Tuning a nanobody against anhydro-N-acetylmuramic acid kinase

A phenylalanine on a helix, lying beside the last strand of the chain, marks this site on anhydro-N-acetylmuramic acid kinase from Bacteroidota. The binder is a nanobody. Every structure and binding effect described here, however plausible, is computed rather than measured.

Target sequence: MHIVAQTPRFVIRNFSPEEEKIYLSLFDDEEVTRHLPKRTRDENRRIFRDGLHDYAAGKVLGRWGIFNNGNEEFIGICLLRPYDGELNKIELGYVLGRNFWGKGIAGEMAQIMVAYAFTHTDATEIVGVTTLENVASQKVLQKAGLERLDNMIRDGEELAFFKLIKTVQ

Starting nanobody: EVQLVESGGGLVQPGGSLTLSCAASGFSVSGLSSAWYRQAPGKKRELVAGILGERALYYMDSVKGRFTISRDNAKNSVYLQMNSLRAEDTAVYYCATLLFEGKGLDQVWGQGTLVTVSS

Predicted complex (target, then binder):
Amino acid sequence: MHIVAQTPRFVIRNFSPEEEKIYLSLFDDEEVTRHLPKRTRDENRRIFRDGLHDYAAGKVLGRWGIFNNGNEEFIGICLLRPYDGELNKIELGYVLGRNFWGKGIAGEMAQIMVAYAFTHTDATEIVGVTTLENVASQKVLQKAGLERLDNMIRDGEELAFFKLIKTVQ
Amino acid sequence: EVQLVESGGGLVQPGGSLTLSCAASGFSVSGLSSAWYRQAPGKKRELVAGILGERALYYMDSVKGRFTISRDNAKNSVYLQMNSLRAEDTAVYYCATLLFEGKGLDQVWGQGTLVTVSS
């Protein structure tokens, strides 16, 4: 089991192949999926399995599980992926189960993922994209240090766009 | 102005211990992400351990259980406690901190301290 990062409260780690069902269950809650791209269960399964292949390939970026450090309860997912195919830009994303909203977990996770991206790679930019209506996600990105910029268009939808730039001294 | 200075490197026998220190000046390390990297001769620099955000810890697989990273806000310093040292731990060790500056993020580096693990 590969640990990406650990706090007293939660651990960010690779999923195991046996965790596909619990990963998929996250998307059964309409409140969780309301601001996410619409995907079928088969599409989500393929995304999970692609993530497992990325672990086997030794990739630094990935899609990871967030678990309670004490009782191992599944909290949600976070991800770092290349943004728009560019080598120097990384996109941060996350989805938490509804029972874990409003507890400061997303904010802490986002700060960890920003630090992870800039410590583990040569990337110079972190970006985040969320819906205009998802004010909670926008605040999470801002608290992690990303600055709100002009909105972007993805798949015909206008989205809130955030960026943080790293300079080496 | 803004500076990180590493110390505590030296020669140690296999199985021994060392504590590396990284003293910051010109800014506070409190709440900031800091990390230790190392570079052995002829090899690429690699990330050894990190404090990511306020309190999340990262360790590379080969040092888990042997090394401990910590931050002392009162002394404005970051430490790497290295136990059960092995020959392959021989490297120059560098401290780095991610410092928010205006609307961006600056990565500040120290000069490095040499650790040699040899019989």
């Amino acid at each position: 089991m590969h640990i990406v990062a650990q706090t007293p409260r939660f651990v960010i780690r690779n999923f195991s192949p046996e965790e596909e069902k619990i990963y998929l269950s996250l998307f059964d809650d309409e409140e969780v999926t309301r601001h996410l791209p619409k995907r079928t269960r088969d599409e989500n399964r393929r995304i999970f399995r692609d993530g497992l292949h990325d672990y086997a390939a030794g990739k630094v970026l990935g899609r990871w599980g967030i678990f309670n450090n004490g009782n191992e309860e599944f909290i949600g997912i976070c991800l770092l992926r290349p943004y728009d195919g560019e080598l120097n830009k990384i996109e941060l994303g996350y989805v938490l189960g509804r029972n874990f909203w409003g507890k400061g977990i997303a904010g802490e996770m986002a700060q960890i993922m920003v630090a992870y991206a800039f410590t583990h790679t040569d990337a110079t930019e972190i970006v985040g994209v969320t819906t205009l209506e998802n004010v909670a996600s926008q605040k999470v990105l801002q608290k992690a240090g990303l600055e709100r910029l002009d909105n972007m268009i993805r798949d015909g939808e206008e989205l809130a766009f955030f960026k943080l730039i790293k300079t080496v001294q | 102005e803004v500076q990180l200075v590493e110390s505590g490197g030296g020669l140690v026998q296999p199985g021994g211990s060392l504590t590396l220190s990284c003293a910051a000046s010109g800014f506070s390390v409190s709440g900031l992400s800091s990390a230790w990297y190392r570079q052995a001769p002829g090899k690429k620099r690699e990330l050894v351990a990190g404090i990511l955000g306020e309190r999340a810890l990262y360790y590379m697989d080969s040092v888990k259980g042997r090394f401990t990273i910590s931050r002392d806000n009162a002394k404005n310093s970051v430490y790497l406690q290295m136990n059960s040292l092995r020959a392959e731990d021989t490297a120059v060790y560098y401290c780095a901190t991610l410092l928010f500056e205006g609307k961006g993020l600056d990565q500040v580096w120290g000069q490095g301290t040499l650790v040699t693990v040899s019989s």

Numbering runs sequentially along each chain and follows no antibody scheme. Target residues are always identified as such, and all others belong to the nanobody. Each design is made from, and compared with, the baseline, meaning the best design so far.

What happens with L52V and K103N? In CDR2, L52 rests against the target's helix at I112, A115 and Y116, while K103 in CDR3 forms a salt bridge with target E147.

Result: The pair is predicted to weaken binding greatly, and no reliable pose emerges. Valine may fall short of the helix, and neutral asparagine cannot keep the salt bridge, so either could be responsible.

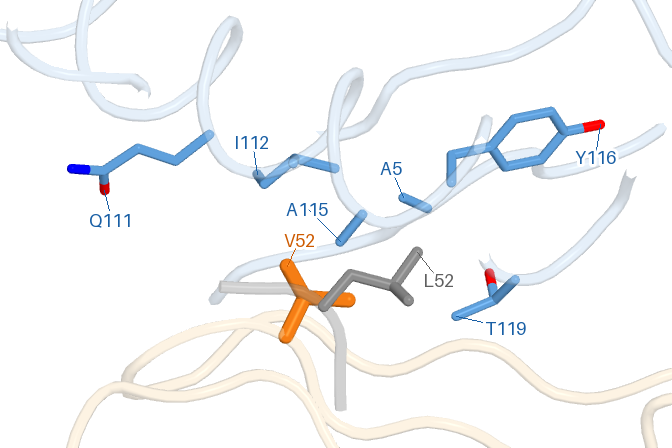
L52V is overlaid on the baseline pose near target I112, A115 and Y116, with the old side chain gray, the new one orange and target residues blue. In every panel, a dashed line is a polar contact in that particular model; the text follows the consensus of the predictions, so the two can differ.

How do R55D and L57T fare in CDR2? R55 touches target P8 and pairs with target E108, and the backbone of L57 hydrogen-bonds to that of target Q6.

Result: This design is far inferior by the score and cannot be placed with confidence. Aspartate would bring a negative charge toward the target's glutamate, a plausible penalty, though threonine may contribute too.

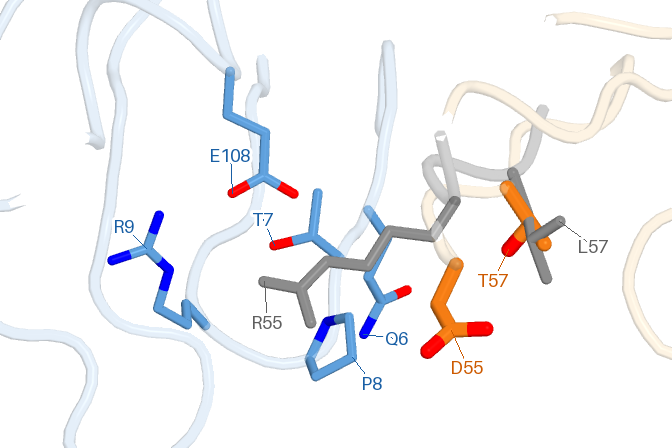
R55D and L57T are shown with target Q6, P8, R9 and E108.

What do F100E and L105Q do in CDR3? F100 lies against target G145 and L164. L105 contacts target F118 and L164, and its backbone pairs with target I165 and T167.

Result: The change is computed to be strongly unfavorable, leaving the pose uncertain. Putting polar groups on a largely nonpolar patch probably costs hydration without offering good partners in return.

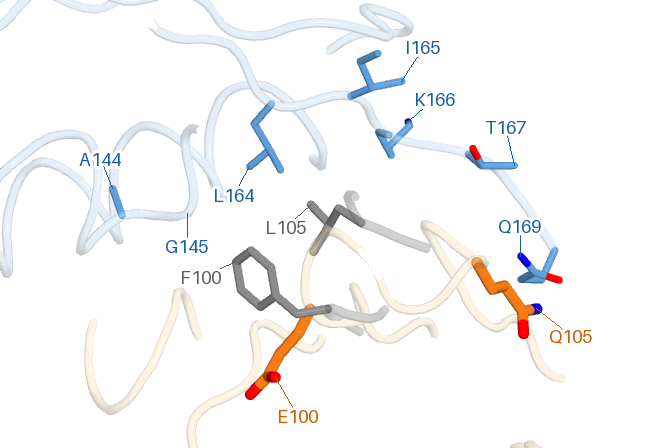
L105Q and F100E are overlaid on the baseline pose near target G145 and L164 through T167.

What follows from L57D and Y58P? L57 makes the backbone bond to target Q6, and the Y58 ring leans on target H120.

Result: Predicted binding is much weaker, with no dependable pose. Proline removes the aromatic ring and a backbone NH, which could distort this stretch, but its effect cannot be separated from that of the added charge.

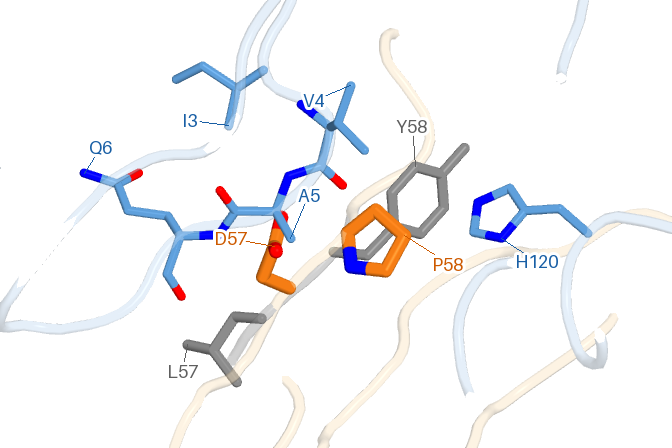
Y58P and L57D are overlaid on the baseline pose beside target V4, Q6 and H120.

How does the nanobody respond to L52Y with F100R? L52 sits on target I112, A115 and Y116, and F100 covers target G145 and L164.

Result: By the score, the design is far inferior, and its placement is unresolved. Tyrosine may be too bulky for the helix face, and arginine may bring charge where a nonpolar ring fits better.

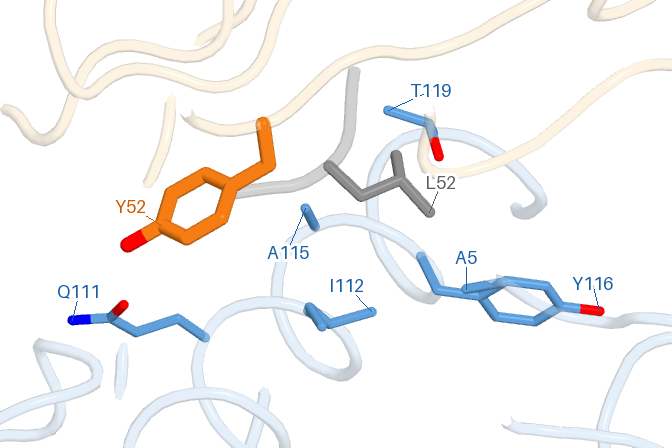
L52Y is overlaid on the baseline pose among target I112, A115 and Y116.

What is the effect of Y58F and G104S? Y58 contacts target H120, while G104 in CDR3 only grazes target L164 and I165.

Result: The pair is predicted to strengthen binding, and both substitutions enter the baseline. F58 keeps the histidine contact, so the hydroxyl seems dispensable. S104 still makes only light contact, but L105 gains a further backbone hydrogen bond to target T167. Serine might steady the loop, although neither substitution is tested alone.

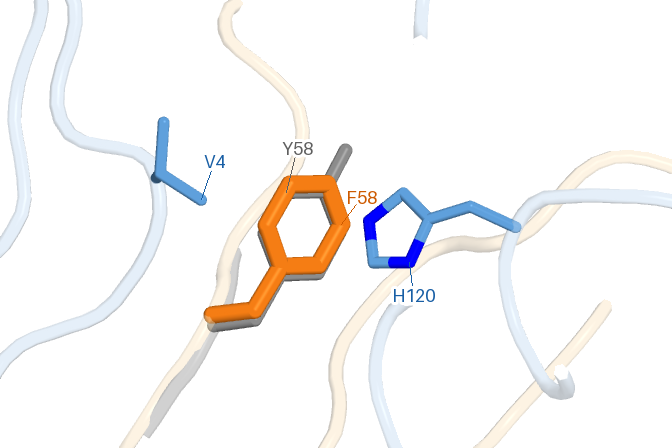
Y58F is shown with target V4 and H120.

What does F100W do by itself? The phenylalanine it replaces lies over target G145 and L164.

Result: Predicted binding is essentially unchanged, and the baseline keeps F100. W100 touches target L164 but loses target G145. Nearby, L98 gains target K166 while L105 loses target L164, so the gains and losses may cancel.

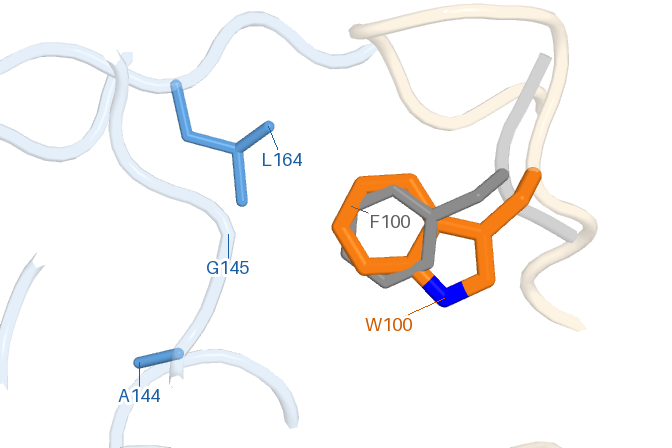
F100W is shown with target A144, G145 and L164.

What about L52I with L105H? L52 meets target I112, A115 and Y116, and L105 nestles among target F118, L164 and K166.

Result: These substitutions are computed to be highly unfavorable, and they yield no trustworthy pose. Isoleucine branches closer to the backbone than leucine and may fit the helix poorly, while histidine is probably too polar for its surroundings.

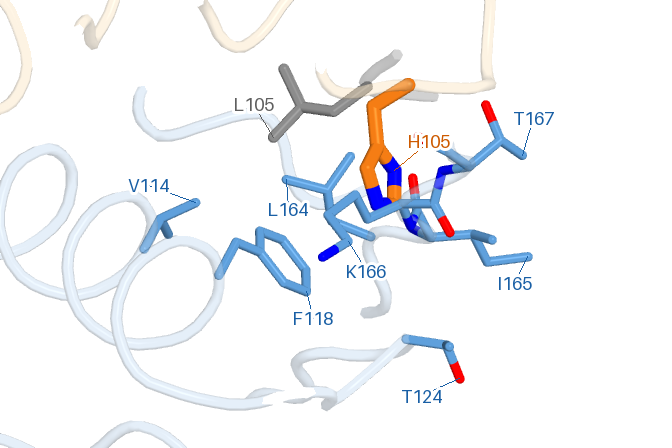
L105H is overlaid on the baseline pose near target F118, L164 and K166.

How does D106L fare? In CDR3, D106 hydrogen-bonds to target T167 and Q169 and also rests against the latter.

Result: The design is superior by the score, and L106 is carried forward. Leucine gives up those hydrogen bonds and lies against target V168 and Q169. Q107 also gains target V168, L98 reaches target K166, and the V2 backbone bonds to target Q169. Nonpolar contact appears to be worth more here than the aspartate's polar bonds.

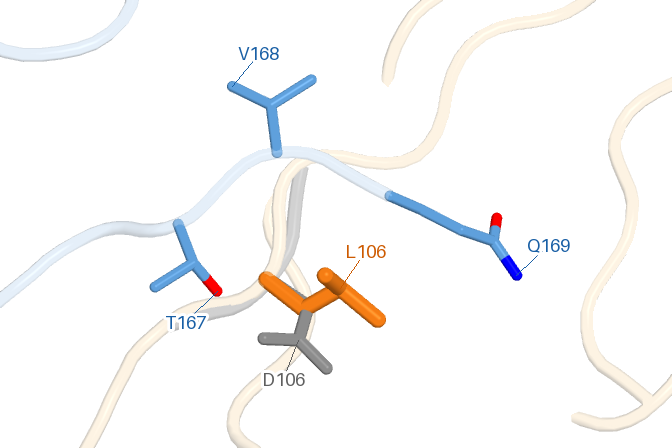
D106L is shown with target T167, V168 and Q169.

What comes of L52T and R55Y? L52 covers target I112, A115 and Y116. R55 touches target P8 and pairs with target E108, though it also lies near the positive charge of target R9.

Result: The pair is predicted to weaken binding sharply. T52 only brushes target I112 and A115, and Y55 scarcely reaches target Q6. F58 gains target A5, but L47 and L98 lose their contacts with target T119 and A115, respectively. A looser hold on the helix and the missing salt bridge are the likely costs.

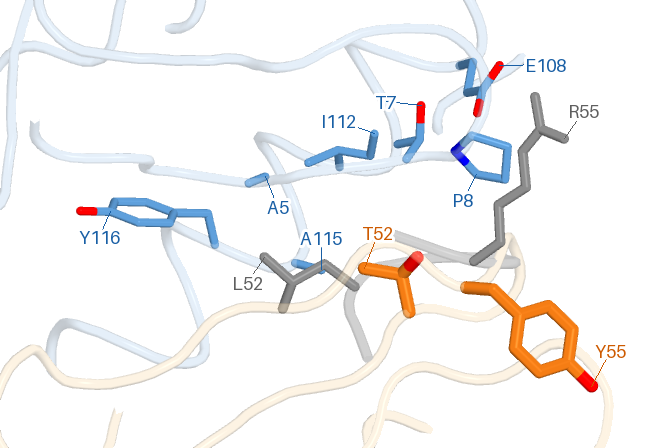
L52T and R55Y are shown with target P8, E108, I112, A115 and Y116.

What does L105V do on its own? L105 sits among target F118, L164 and K166, with its backbone bonded to target I165 and T167.

Result: The substitution is computed to be about neutral, and the baseline keeps L105. Valine retains target F118 and K166 and the backbone pairing, but gives up target L164 and the extra bond to target T167. L98 also loses target K166, and F100 loses target G145. A smaller nonpolar side chain seems adequate while the strand pairing holds.

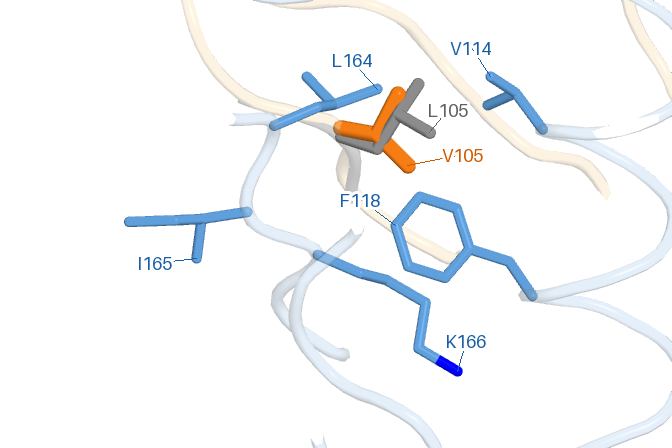
L105V is shown with target F118, L164, I165 and K166.

What happens when L57T is paired with V108H? L57 bonds through its backbone to target Q6, and V108 in CDR3 now makes only glancing contact with target Q169.

Result: The combination is computed to be very unfavorable. T57 keeps the backbone bond, and H108 touches and hydrogen-bonds to target Q169. However, V2 loses its bond to that residue, and Q107 no longer rests on target K166 and V168. The new bond may come at its neighbors' expense, though threonine could also carry a cost.

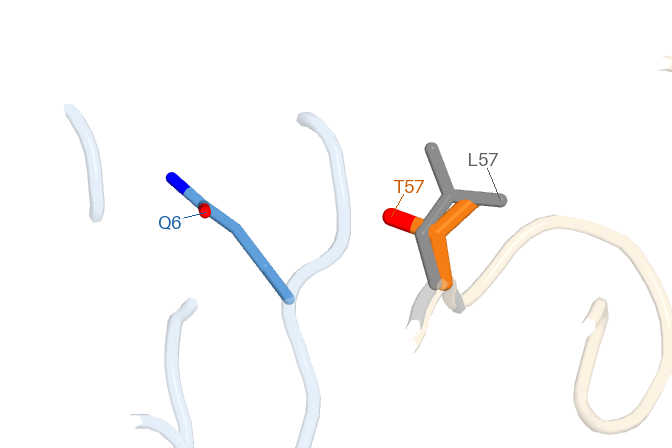
L57T is shown with target Q6.

How do G53A and R55Q fare in CDR2? G53 just skims target A115, while R55 contacts target P8 and pairs with target E108 near target R9.

Result: The score rates this design far inferior. A53 meets target I112 and L52 gains target T119, but V2 loses its bond to target Q169. Q55 keeps target P8 without the salt bridge. That missing charge pair is a likely cost, consistent with the other R55 replacements, although the alanine may share the blame.

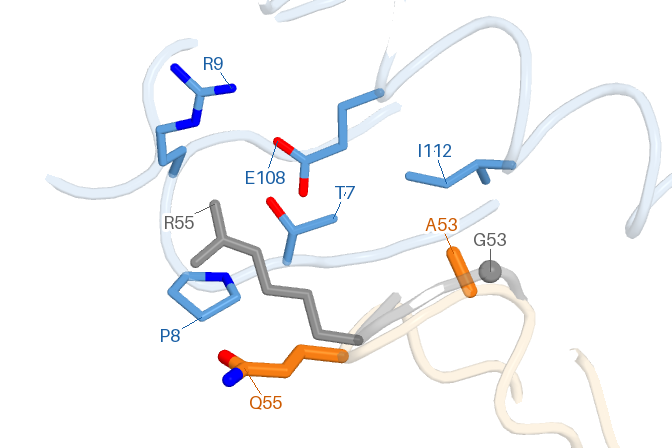
R55Q and G53A are shown with target P8, R9, E108 and I112.

What follows from A56G with F100W? A56 in CDR2 touches target I112, and F100 lies on target G145 and L164.

Result: Together they are computed to be favorable, and both join the baseline. G56 only grazes target Q6, T7 and I112, while W100 now keeps both target G145 and L164. V108 regains target Q169, and L105 loses its extra bond to target T167. Since F100W alone is neutral on an earlier baseline, the gain may depend on glycine letting CDR2 relax, or on the changed surroundings of the tryptophan.

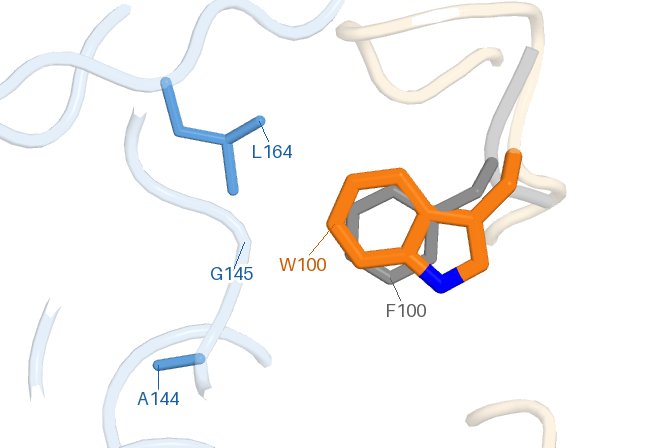
F100W is shown beside target A144, G145 and L164.

What is the effect of A35S? In CDR1, A35 makes faint contact with target T119.

Result: By the score the two designs are about level, so A35 stays. Serine is equally peripheral, which may explain the indifference, and V108 loses target Q169 at no evident cost.

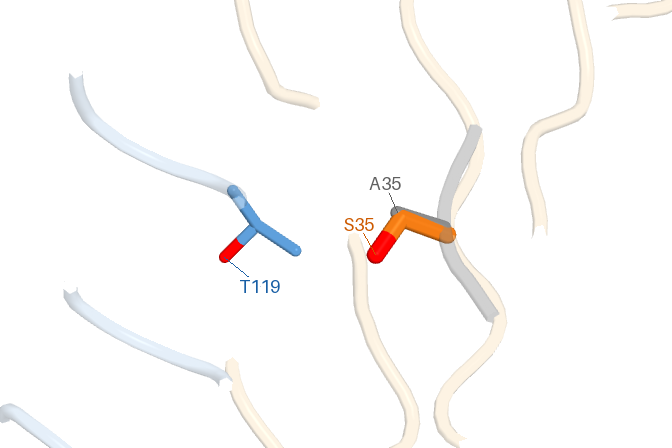
A35S is shown with target T119.

What about G53Y with L106D? G53 lies at the edge of target A115, and L106 rests on target V168 and Q169.

Result: The pair is predicted to weaken binding severely, and no credible pose remains. Restoring aspartate probably undoes the earlier gain. Because earlier baselines hold a pose with D106, crowding by the tyrosine is the likelier reason the pose is lost.

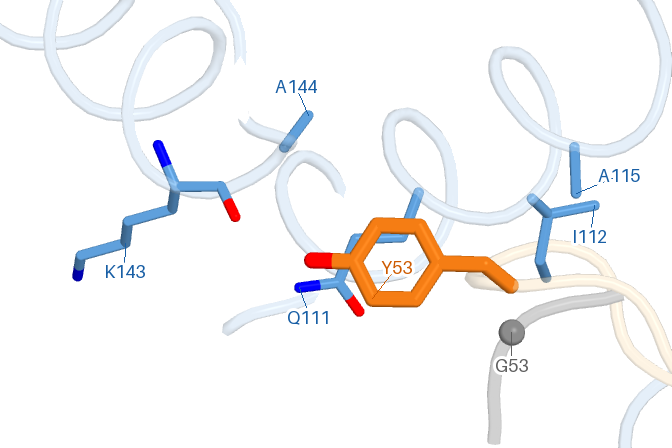
G53Y is overlaid on the baseline pose near target Q111, I112 and A115.

What do L57V and L105I do? L57 makes the backbone bond to target Q6, and L105 contacts target F118, L164 and K166 while pairing with target I165 and T167.

Result: The design is inferior by the score. Both new residues keep these contacts, and V57 also leans on target Q6, but L98 loses target K166 and V108 loses target Q169. The same losses occur in neutral designs, so the contacts do not clearly explain the decline.

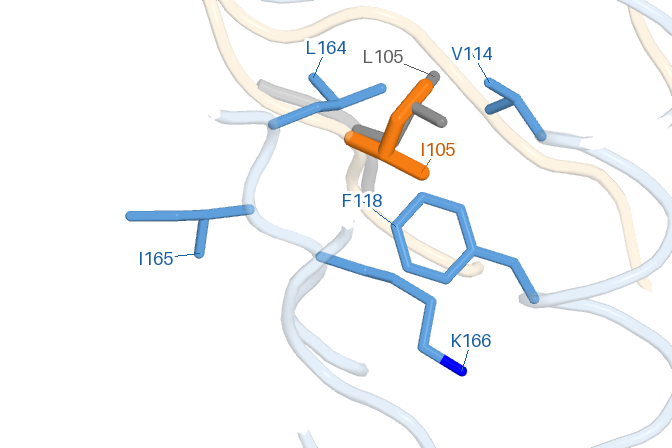
L105I is shown with target F118, L164, I165 and K166.

The best design carries A56G, Y58F, F100W, G104S and D106L. It is far superior to the start by the score, and its interface is predicted with confidence.

Final nanobody: EVQLVESGGGLVQPGGSLTLSCAASGFSVSGLSSAWYRQAPGKKRELVAGILGERGLFYMDSVKGRFTISRDNAKNSVYLQMNSLRAEDTAVYYCATLLWEGKSLLQVWGQGTLVTVSS

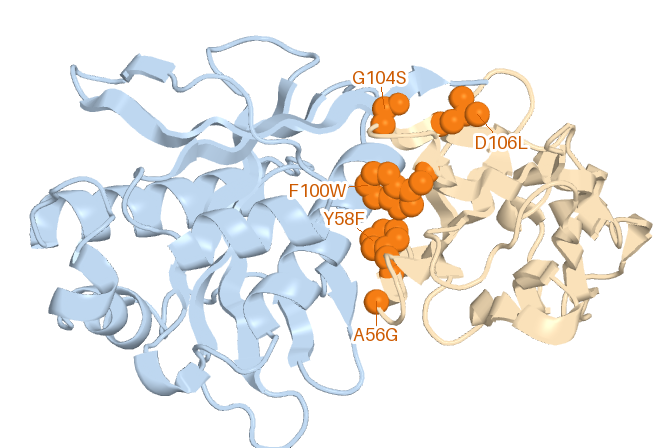
The final complex is shown with the target pale blue, the nanobody pale orange and the side chains that differ from the start as orange spheres.

The predictions favor a binder that pairs its backbone with the target's strands, through positions 105 and 107 at target I165, T167 and Q169, and position 57 at target Q6. Around this they favor nonpolar side chains: leucine or valine at 105 against target F118, leucine at 106 on target V168, and leucine at 52 on the helix. Aromatic rings suit position 58, beside target H120, and position 100, over target L164. R55 and K103 supply positive partners for target E108 and E147, while Y37, L47, L98 and Q107 make contacts whose importance goes untested.

The predictions disfavor polar or charged residues at 100 and 105, aspartate at 106, anything larger than glycine at 53, and replacement of L52, R55 or L57. Except at 106, these cautions rest on paired substitutions, so the cost of each remains an inference.